The binder, a nanobody, covered a largely helical surface of a bacterial glutathione S-transferase family protein, where hydrophobic side chains lay beside basic patches and a loop of mixed charge. Every structure and binding outcome here came from computation, not experiment.

Target sequence: MKLYDNKMANSPRKVRMFMAEKNIDDIEMIEIDMMKGEHKTPEYRAIAPNSRIPALQLDDGTVIMESTAICRYLESLYPEPNLFGESPMEIASIEMWQARIYNELMIPLAMGFRHLHPAMSGLETQNKEYGEIQKNIGIKSLKYFNGVLSESKFVAGERYTFADIQMITTTDFFIGLNRLEIKDYPEIERHTALMSQRESFSA

Starting binder: QLQLVESGGGLVQAGGSMRLSCAASGSIKYYRIGWHRQAPGKQRELVAAIVVYFANYDDSVKGRFTISRDNTKNTVYLQMNSLKVEDTAVYYCARGKSLSSRDYEYWGQGTQVTVSS

Predicted complex (target, then binder):
């Protein structure tokens, strides 16, 4: 299998962290240089028509896009340690939290960064007013999720799961890029410190 | 226990160029890295910071200085062009607690940069 990757992007990091937690080392890693626009070439679009990273290509040529879908597929092949839940309630909880983080936190913060940061002006048709609206939504969500983490050691309860991968890859990346300060969200800062103790943090 | 070691400082004439290096004894990949400076009689100030591969600069150095990183070598660089006497300072490399923290917890010993007129 081949994983089309970018070492500095948010979404591919989810797959790398997931693979590290499971000691998966038999997947070929292929770097796509997004700053040079390699993800928009005809060669890459033949693999991933939406021009997005990551993409997992199977040996038969089948391609799985979406970082969460890739991780779910890898869970079925490498079931230990379990990261998506075992009971119906645990499975639902992990899915709910990872989806809420993605939709309510990551997307607004990503849109704030893409539309406001000067370095994105060559890669994004920027709208500053939209970017400010999205950043403000992201700030409200940071306060909300800081509250969630004040009552839970990990995102979905008392153990490390894929919901923590979604959280850390969001907060670690987008708080700084939106020129926010993690110290204003002390429980998110605590969660970041907890994630940094894992070897997967550096994957 | 992370160690940061700056190098590349020295004496340079105004208008000249100099490149500073900061070698880390451990990973810098998922950490904010900043170059700071302290001029005689002044407070230490942030000059440039890099979050992933996105840089931010103090207005006084924008367009003249470039921060970059090589994560495979655990090294950060500061390329300084069009140097001015006002750039004379001890330059420090620092690693933040995370990508999202401006609270720098590991500091190098510093390297002297002296710009002569």
């Amino acid at each position: 299998m081949k994983l089309y990757d970018n070492k500095m992007a948010n979404s591919p990091r989810k797959v790398r962290m997931f693979m590290a937690e499971k000691n998966i080392d038999d997947i070929e890693m292929i770097e796509i240089d997004m700053m040079k626009g390699e993800h928009k070439t005809p060669e890459y679009r033949a693999i991933a028509p939406n021009s997005r990273i990551p993409a997992l290509q199977l040996d038969d040529g089948t391609v799985i896009m979406e970082s969460t879908a890739i991780c779910r597929y890898l869970e079925s092949l490498y079931p230990e340690p379990n990261l998506f839940g075992e009971s119906p309630m645990e499975i639902a909880s992990i899915e709910m939290w990872q989806a809420r983080i993605y939709n309510e936190l990551m997307i607004p913060l990503a849109m704030g960064f893409r539309h406001l940061h000067p370095a994105m002006s060559g890669l994004e048709t920027q709208n500053k007013e939209y970017g400010e609206i999205q950043k403000n939504i992201g700030i409200k969500s940071l306060k909300y999720f800081n509250g969630v983490l004040s009552e839970s050691k990990f995102v979905a309860g008392e153990r490390y799961t894929f919901a923590d991968i979604q959280m850390i890859t969001t907060t670690d990346f987008f708080i700084g890029l939106n020129r926010l300060e993690i110290k204003d969200y002390p429980e998110i800062e605590r969660h970041t410190a907890l994630m940094s103790q894992r070897e997967s943090f550096s994957a | 226990q992370l160690q940061l070691v700056e190098s590349g400082g020295g004496l340079v004439q105004a208008g000249g160029s100099m490149r500073l290096s900061c070698a880390a004894s451990g990973s810098i990949k998922y950490y904010r890295i900043g170059w700071h400076r302290q001029a005689p009689g002044k407070q230490r100030e942030l000059v440039a910071a890099i979050v992933v591969y996105f840089a931010n600069y103090d207005d006084s150095v924008k367009g003249r200085f470039t921060i970059s990183r090589d994560n495979t070598k655990n090294t950060v660089y500061l390329q300084m062009n069009s140097l001015k006497v006002e750039d004379t300072a001890v330059y420090y490399c620092a690693r933040g607690k995370s990508l999202s923290s401006r609270d720098y917890e590991y500091w190098g010993q510093g390297t002297q940069v002296t710009v002569s007129s």

Initially, CDR1 lay by target R13 and R16, CDR2 covered hydrophobic residues including target M8 and L177, and CDR3 hydrogen-bonded around target D172.

Introduced into the starting binder, F54→L and S100→T greatly impaired predicted binding. In CDR2, F54 had covered target F113, A119, M120 and L177, while S100 in CDR3 had hydrogen-bonded to the backbone of target T171, D172 and G176. Threonine's extra methyl may have crowded that site, but the variant could not be placed reliably.

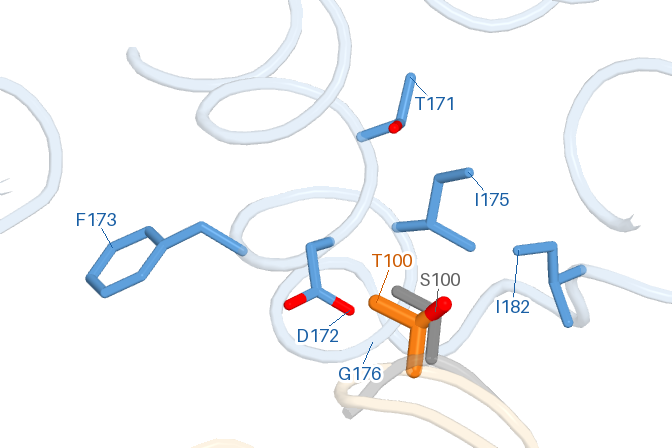
S100→T overlaid on the earlier pose near target T171, D172 and G176, with the old side chain gray, the new one orange and target residues blue. Dashes in these pictures mark polar contacts in a single prediction; a bond that most other predictions lack is treated as absent in the text.

With K29→T and S100→F in place, the binder was predicted to bind far worse. K29 in CDR1 had hydrogen-bonded to the backbone of target A203. No dependable pose emerged, though a phenyl ring seemed a poor fit for serine's snug polar site.

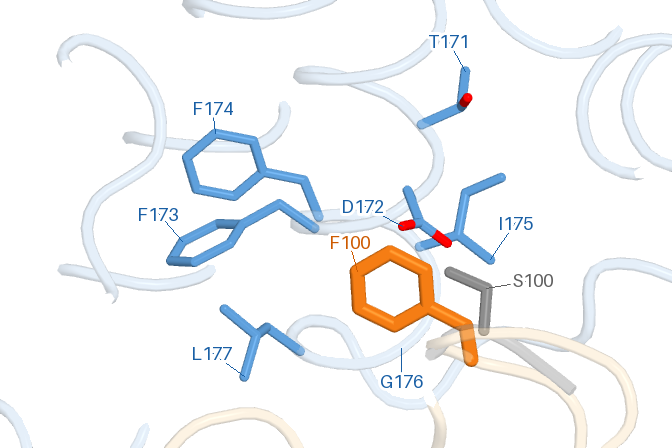
S100→F overlaid on the earlier pose near target D172, I175 and G176.

For the K29→I, N56→D variant, modelled engagement strengthened, making it the current lead. Isoleucine removed a positive charge near target R16 and rested against target M8. In CDR2, aspartate turned a hydrogen bond with target R179 into a salt bridge. Either mutation could have supplied the gain.

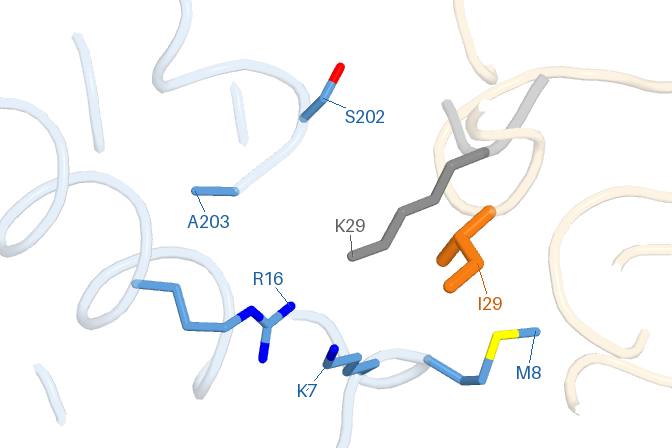
K29→I near target M8, R16 and A203.

Once Y30→E and Y53→V were in the sequence, expected affinity was lower. E30 in CDR1 formed salt bridges with target R13 and R16 but lost tyrosine's hydrogen bond to the backbone of target K7. V53 in CDR2 still reached target M8 but no longer M35. The lost aromatic contacts may have outweighed the charge pairing.

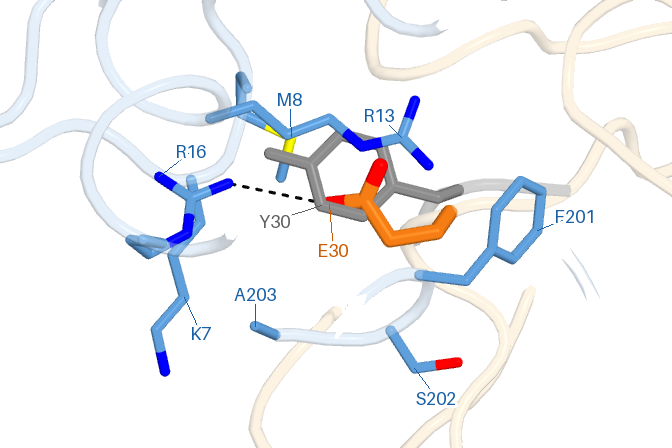
Y30→E near target K7, R13 and R16.

D103→E left the binder holding about as tightly in the model. The longer CDR3 side chain formed a salt bridge with target K183, which aspartate had only grazed, but also approached target E189. Attraction and repulsion may have cancelled, and the current lead stood.

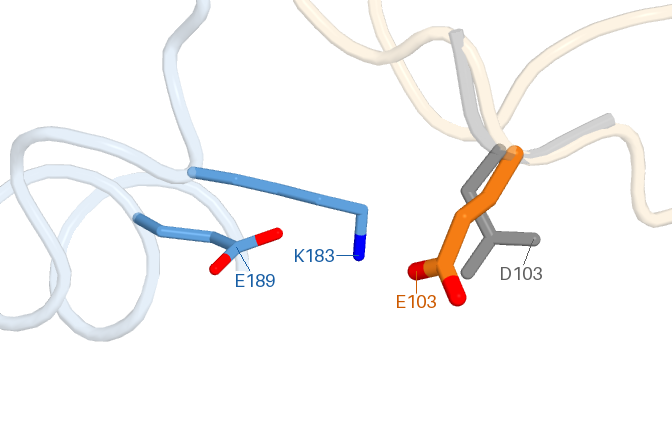
D103→E near target K183 and E189.

The next mutation was K97→G, and the computed outcome was a decline. This CDR3 lysine had only brushed target F201, so its own contacts explained little. Glycine may have loosened the loop, since binder S100 lost its packing against target I175.

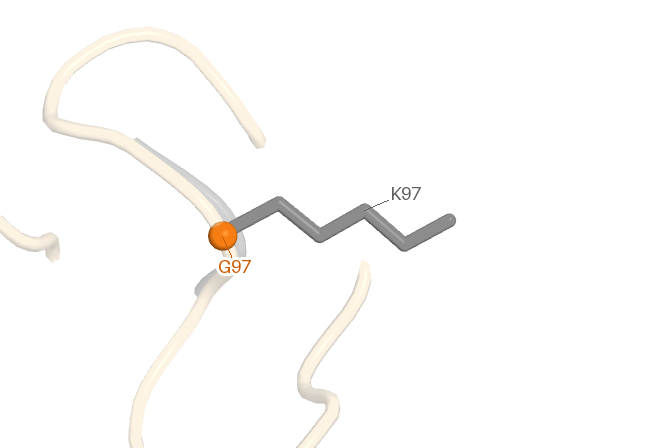
K97→G, with no target residue close enough to draw.

Introduced together, V51→I and F54→R sharply impaired predicted binding. Both CDR2 residues had touched target L177, and the variant found no reliable pose. Putting a charge into F54's largely hydrophobic site was a plausible cause, though the bulkier isoleucine could have contributed.

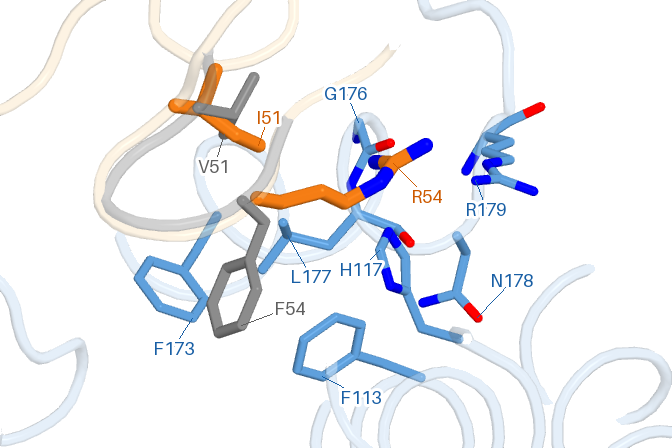
F54→R and V51→I overlaid on the earlier pose near target F113, H117 and L177.

With I29→E and S100→N in place, the binder was expected to bind far worse. I29 had lain against target M8, and S100 against target D172, I175 and I182. The new pose was uncertain, but glutamate seemed ill suited to a methionine neighbor, and asparagine may have been too large.

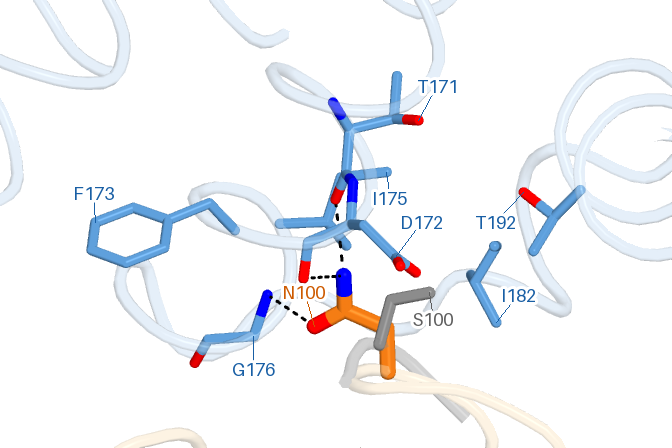
S100→N near target D172, I175 and I182.

The Y30→M variant's modelled engagement intensified, and it became the current lead. Methionine stayed against target R13 while giving up hydrogen bonds to target K7 and R16. In CDR3, S98 gained packing with target F201, S100 a backbone hydrogen bond with target D172, and D103 a salt bridge with target K183. The slimmer residue perhaps let the binder settle better.

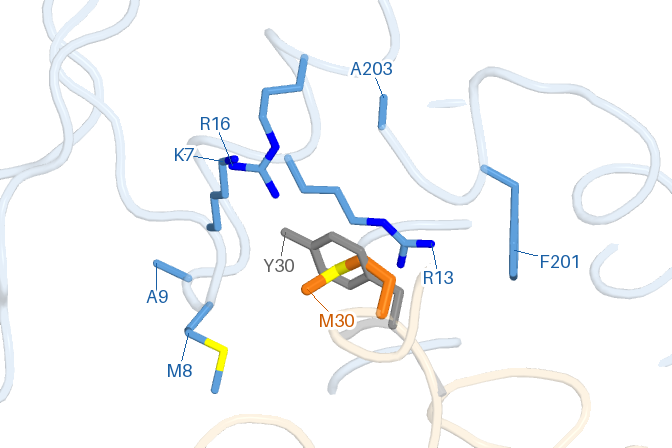
Y30→M near target K7, R13 and R16.

Once V52→L and R102→K were in, predicted affinity was essentially unchanged, and neither was kept. Leucine in CDR2 still covered target M8 and F173, and lysine in CDR3 preserved the salt bridge to target E181. Similar chemistry apparently sufficed at both positions.

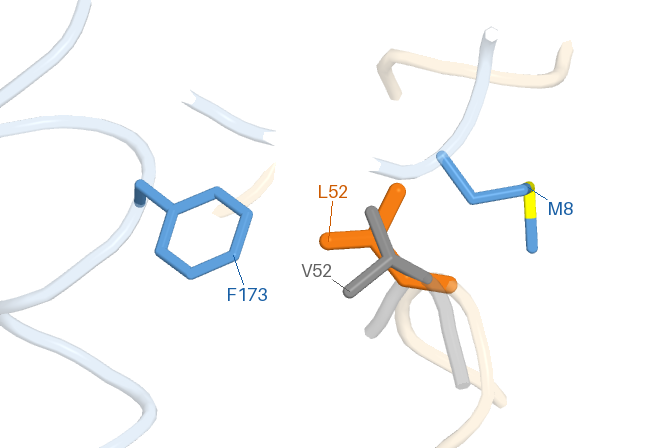
V52→L near target M8 and F173.

S98→E and L99→H left the binder holding far less tightly in the model. Both CDR3 residues had hydrogen-bonded to target D172, with the leucine also touching target F173. No credible pose remained. Glutamate may have repelled D172, and histidine may have replaced leucine's hydrophobic surface poorly.

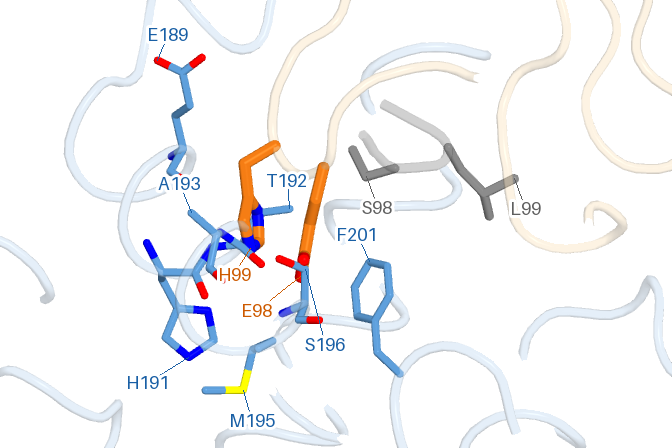
L99→H and S98→E overlaid on the earlier pose near target T192, S196 and F201.

F54→L was next paired with S98→G, and the computed outcome was little change, so the current lead stayed. Leucine touched target F113, H117 and L177 but not A119 or M120, while glycine lost serine's hydrogen bond to target D172. This tolerance suggested that S100→T had caused the first variant's drop, although the backgrounds differed.

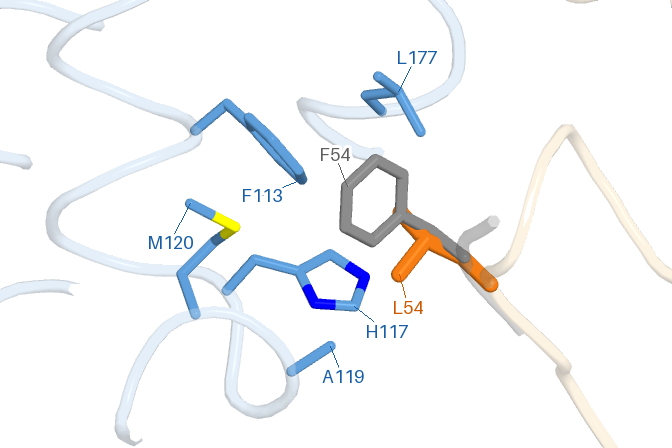
F54→L near target F113, H117, M120 and L177.

Introduced into the current lead, S98→T and L99→S severely impaired predicted binding. The pose shifted: binder residue 99 left target D172 and F173 for I182, and CDR1 lost packing against target R13 and F201. Leucine may have been holding CDR3 in register, though its role was not isolated.

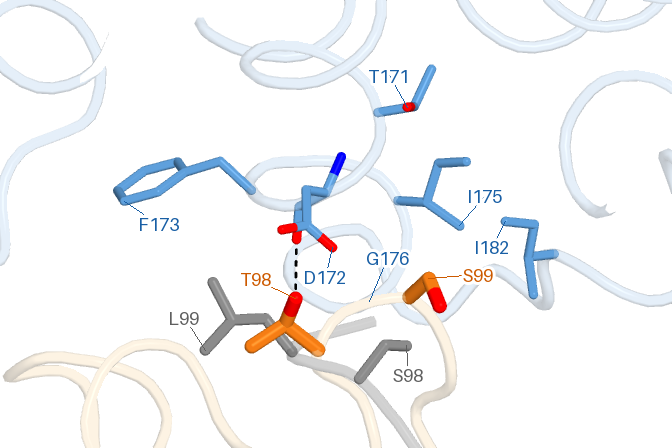
L99→S and S98→T near target D172, G176 and I182, with the old binder overlaid on the new pose.

With M30→Q in place, the binder was predicted to bind about the same. Glutamine stayed against target R13 and added hydrogen bonds to it and to the backbone of target K7. These perhaps only repaid the cost of stripping water from the amide, and methionine was retained.

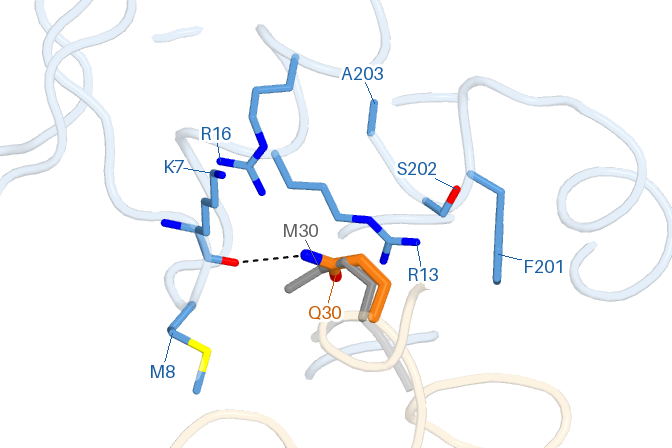
M30→Q near target K7, R13 and S202.

The Y53→V, L99→N variant's modelled engagement faded sharply. Y53 had hydrogen-bonded to target N6 and covered target M8 and M35, whereas valine scarcely reached M8. N99 kept the backbone hydrogen bond to target D172 but lost target F173. Thinner hydrophobic contact in two loops was the likely cost.

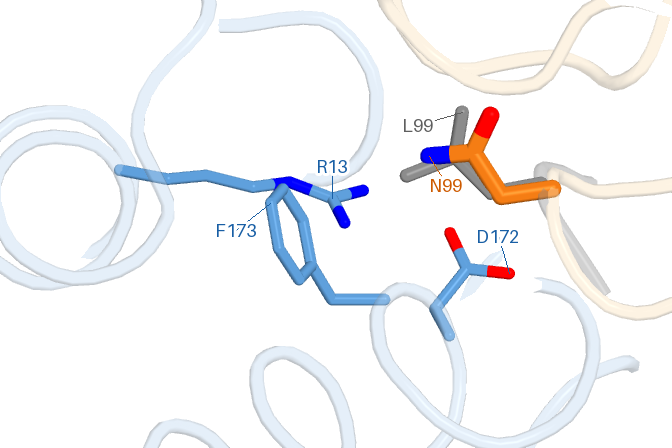
L99→N near target R13, D172 and F173.

Once M30→N and D103→E were in the sequence, expected affinity was higher, and both were carried forward. N30 remained against target R13 and hydrogen-bonded to the backbone of target A203. E103 added packing to the existing salt bridge with target K183, and CDR2 gained contact with target G176, L177 and R179. D103→E alone had been neutral in an earlier background, which hinted at a role for N30 without establishing it.

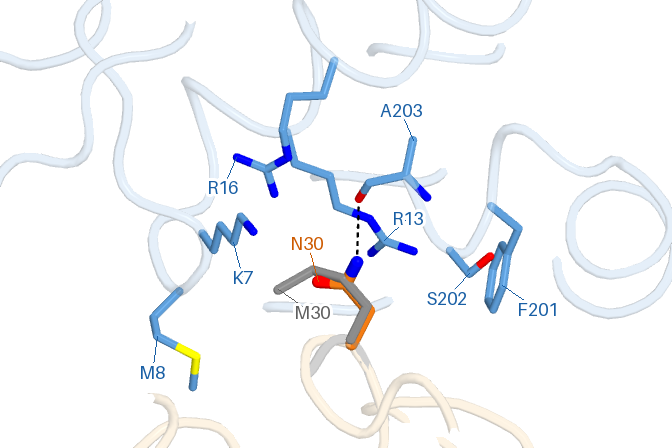
M30→N near target R13 and A203.

D56→T and S98→A left the binder holding much less tightly in the model. Threonine lost the salt bridge to target R179, alanine lost the hydrogen bond to target D172, and binder V51 and V52 came off target L177. Since glycine at 98 had been tolerated, the missing salt bridge seemed the likelier cause.

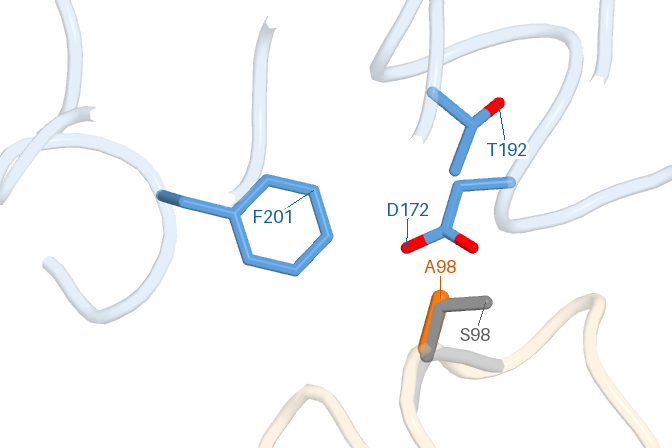
S98→A near target D172, T192 and F201.

The mutation S100→G was made alone, and the computed outcome was a large decline. Glycine hydrogen-bonded to target D172 through its backbone, but lost serine's side-chain bond and its packing against target D172 and I175. The small hydroxyl-bearing side chain thus appeared important in itself.

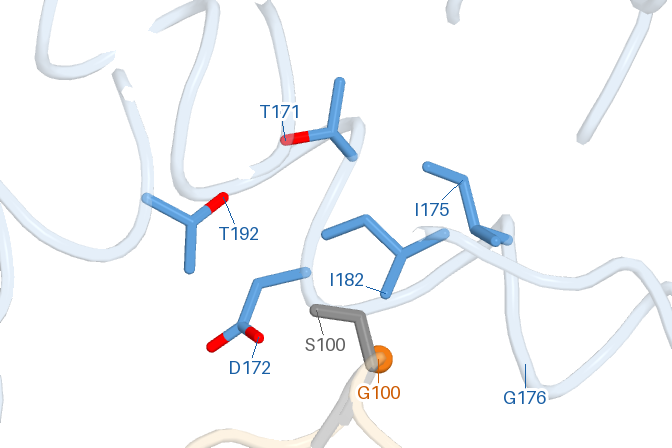
S100→G near target D172 and I175.

The best design carried K29→I, Y30→N, N56→D and D103→E. It was predicted to bind far better than the start, with a confidently modelled interface.

Final binder: QLQLVESGGGLVQAGGSMRLSCAASGSIINYRIGWHRQAPGKQRELVAAIVVYFADYDDSVKGRFTISRDNTKNTVYLQMNSLKVEDTAVYYCARGKSLSSREYEYWGQGTQVTVSS

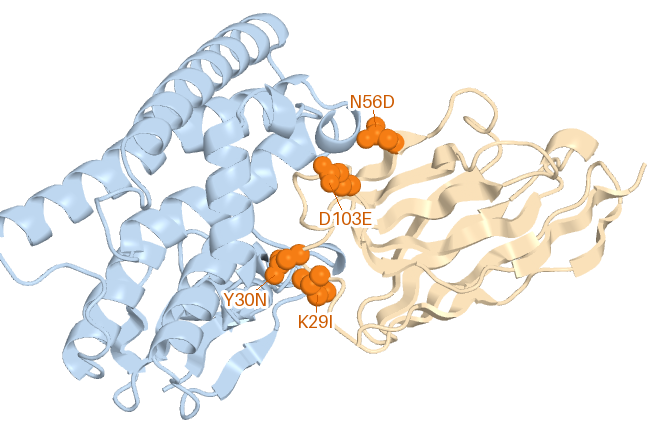
The final complex, with the target pale blue, the binder pale orange and side chains differing from the start as orange spheres.

The predictions favored a CDR3 anchored on target D172, with serine at binder position 100 and leucine at 99. Every variant replacing either fared far worse, although only S100→G was tested alone. In CDR2 they favored hydrophobic side chains at 51 to 54 over target M8, M35, F113, F173 and L177, with leucine tolerated at 52 and 54.

Around that core, the favored charges complemented the target: aspartate at binder 56 for R179, arginine or lysine at 102 for E181, and an acid at 103 for K183. CDR1 did best with isoleucine at 29 against target M8 and a neutral residue smaller than tyrosine at 30 against target R13. The predictions argued against glycine at 97 and, from paired mutations only, against shrinking Y53, arginine at 54, or glutamate at 29, 30 or 98.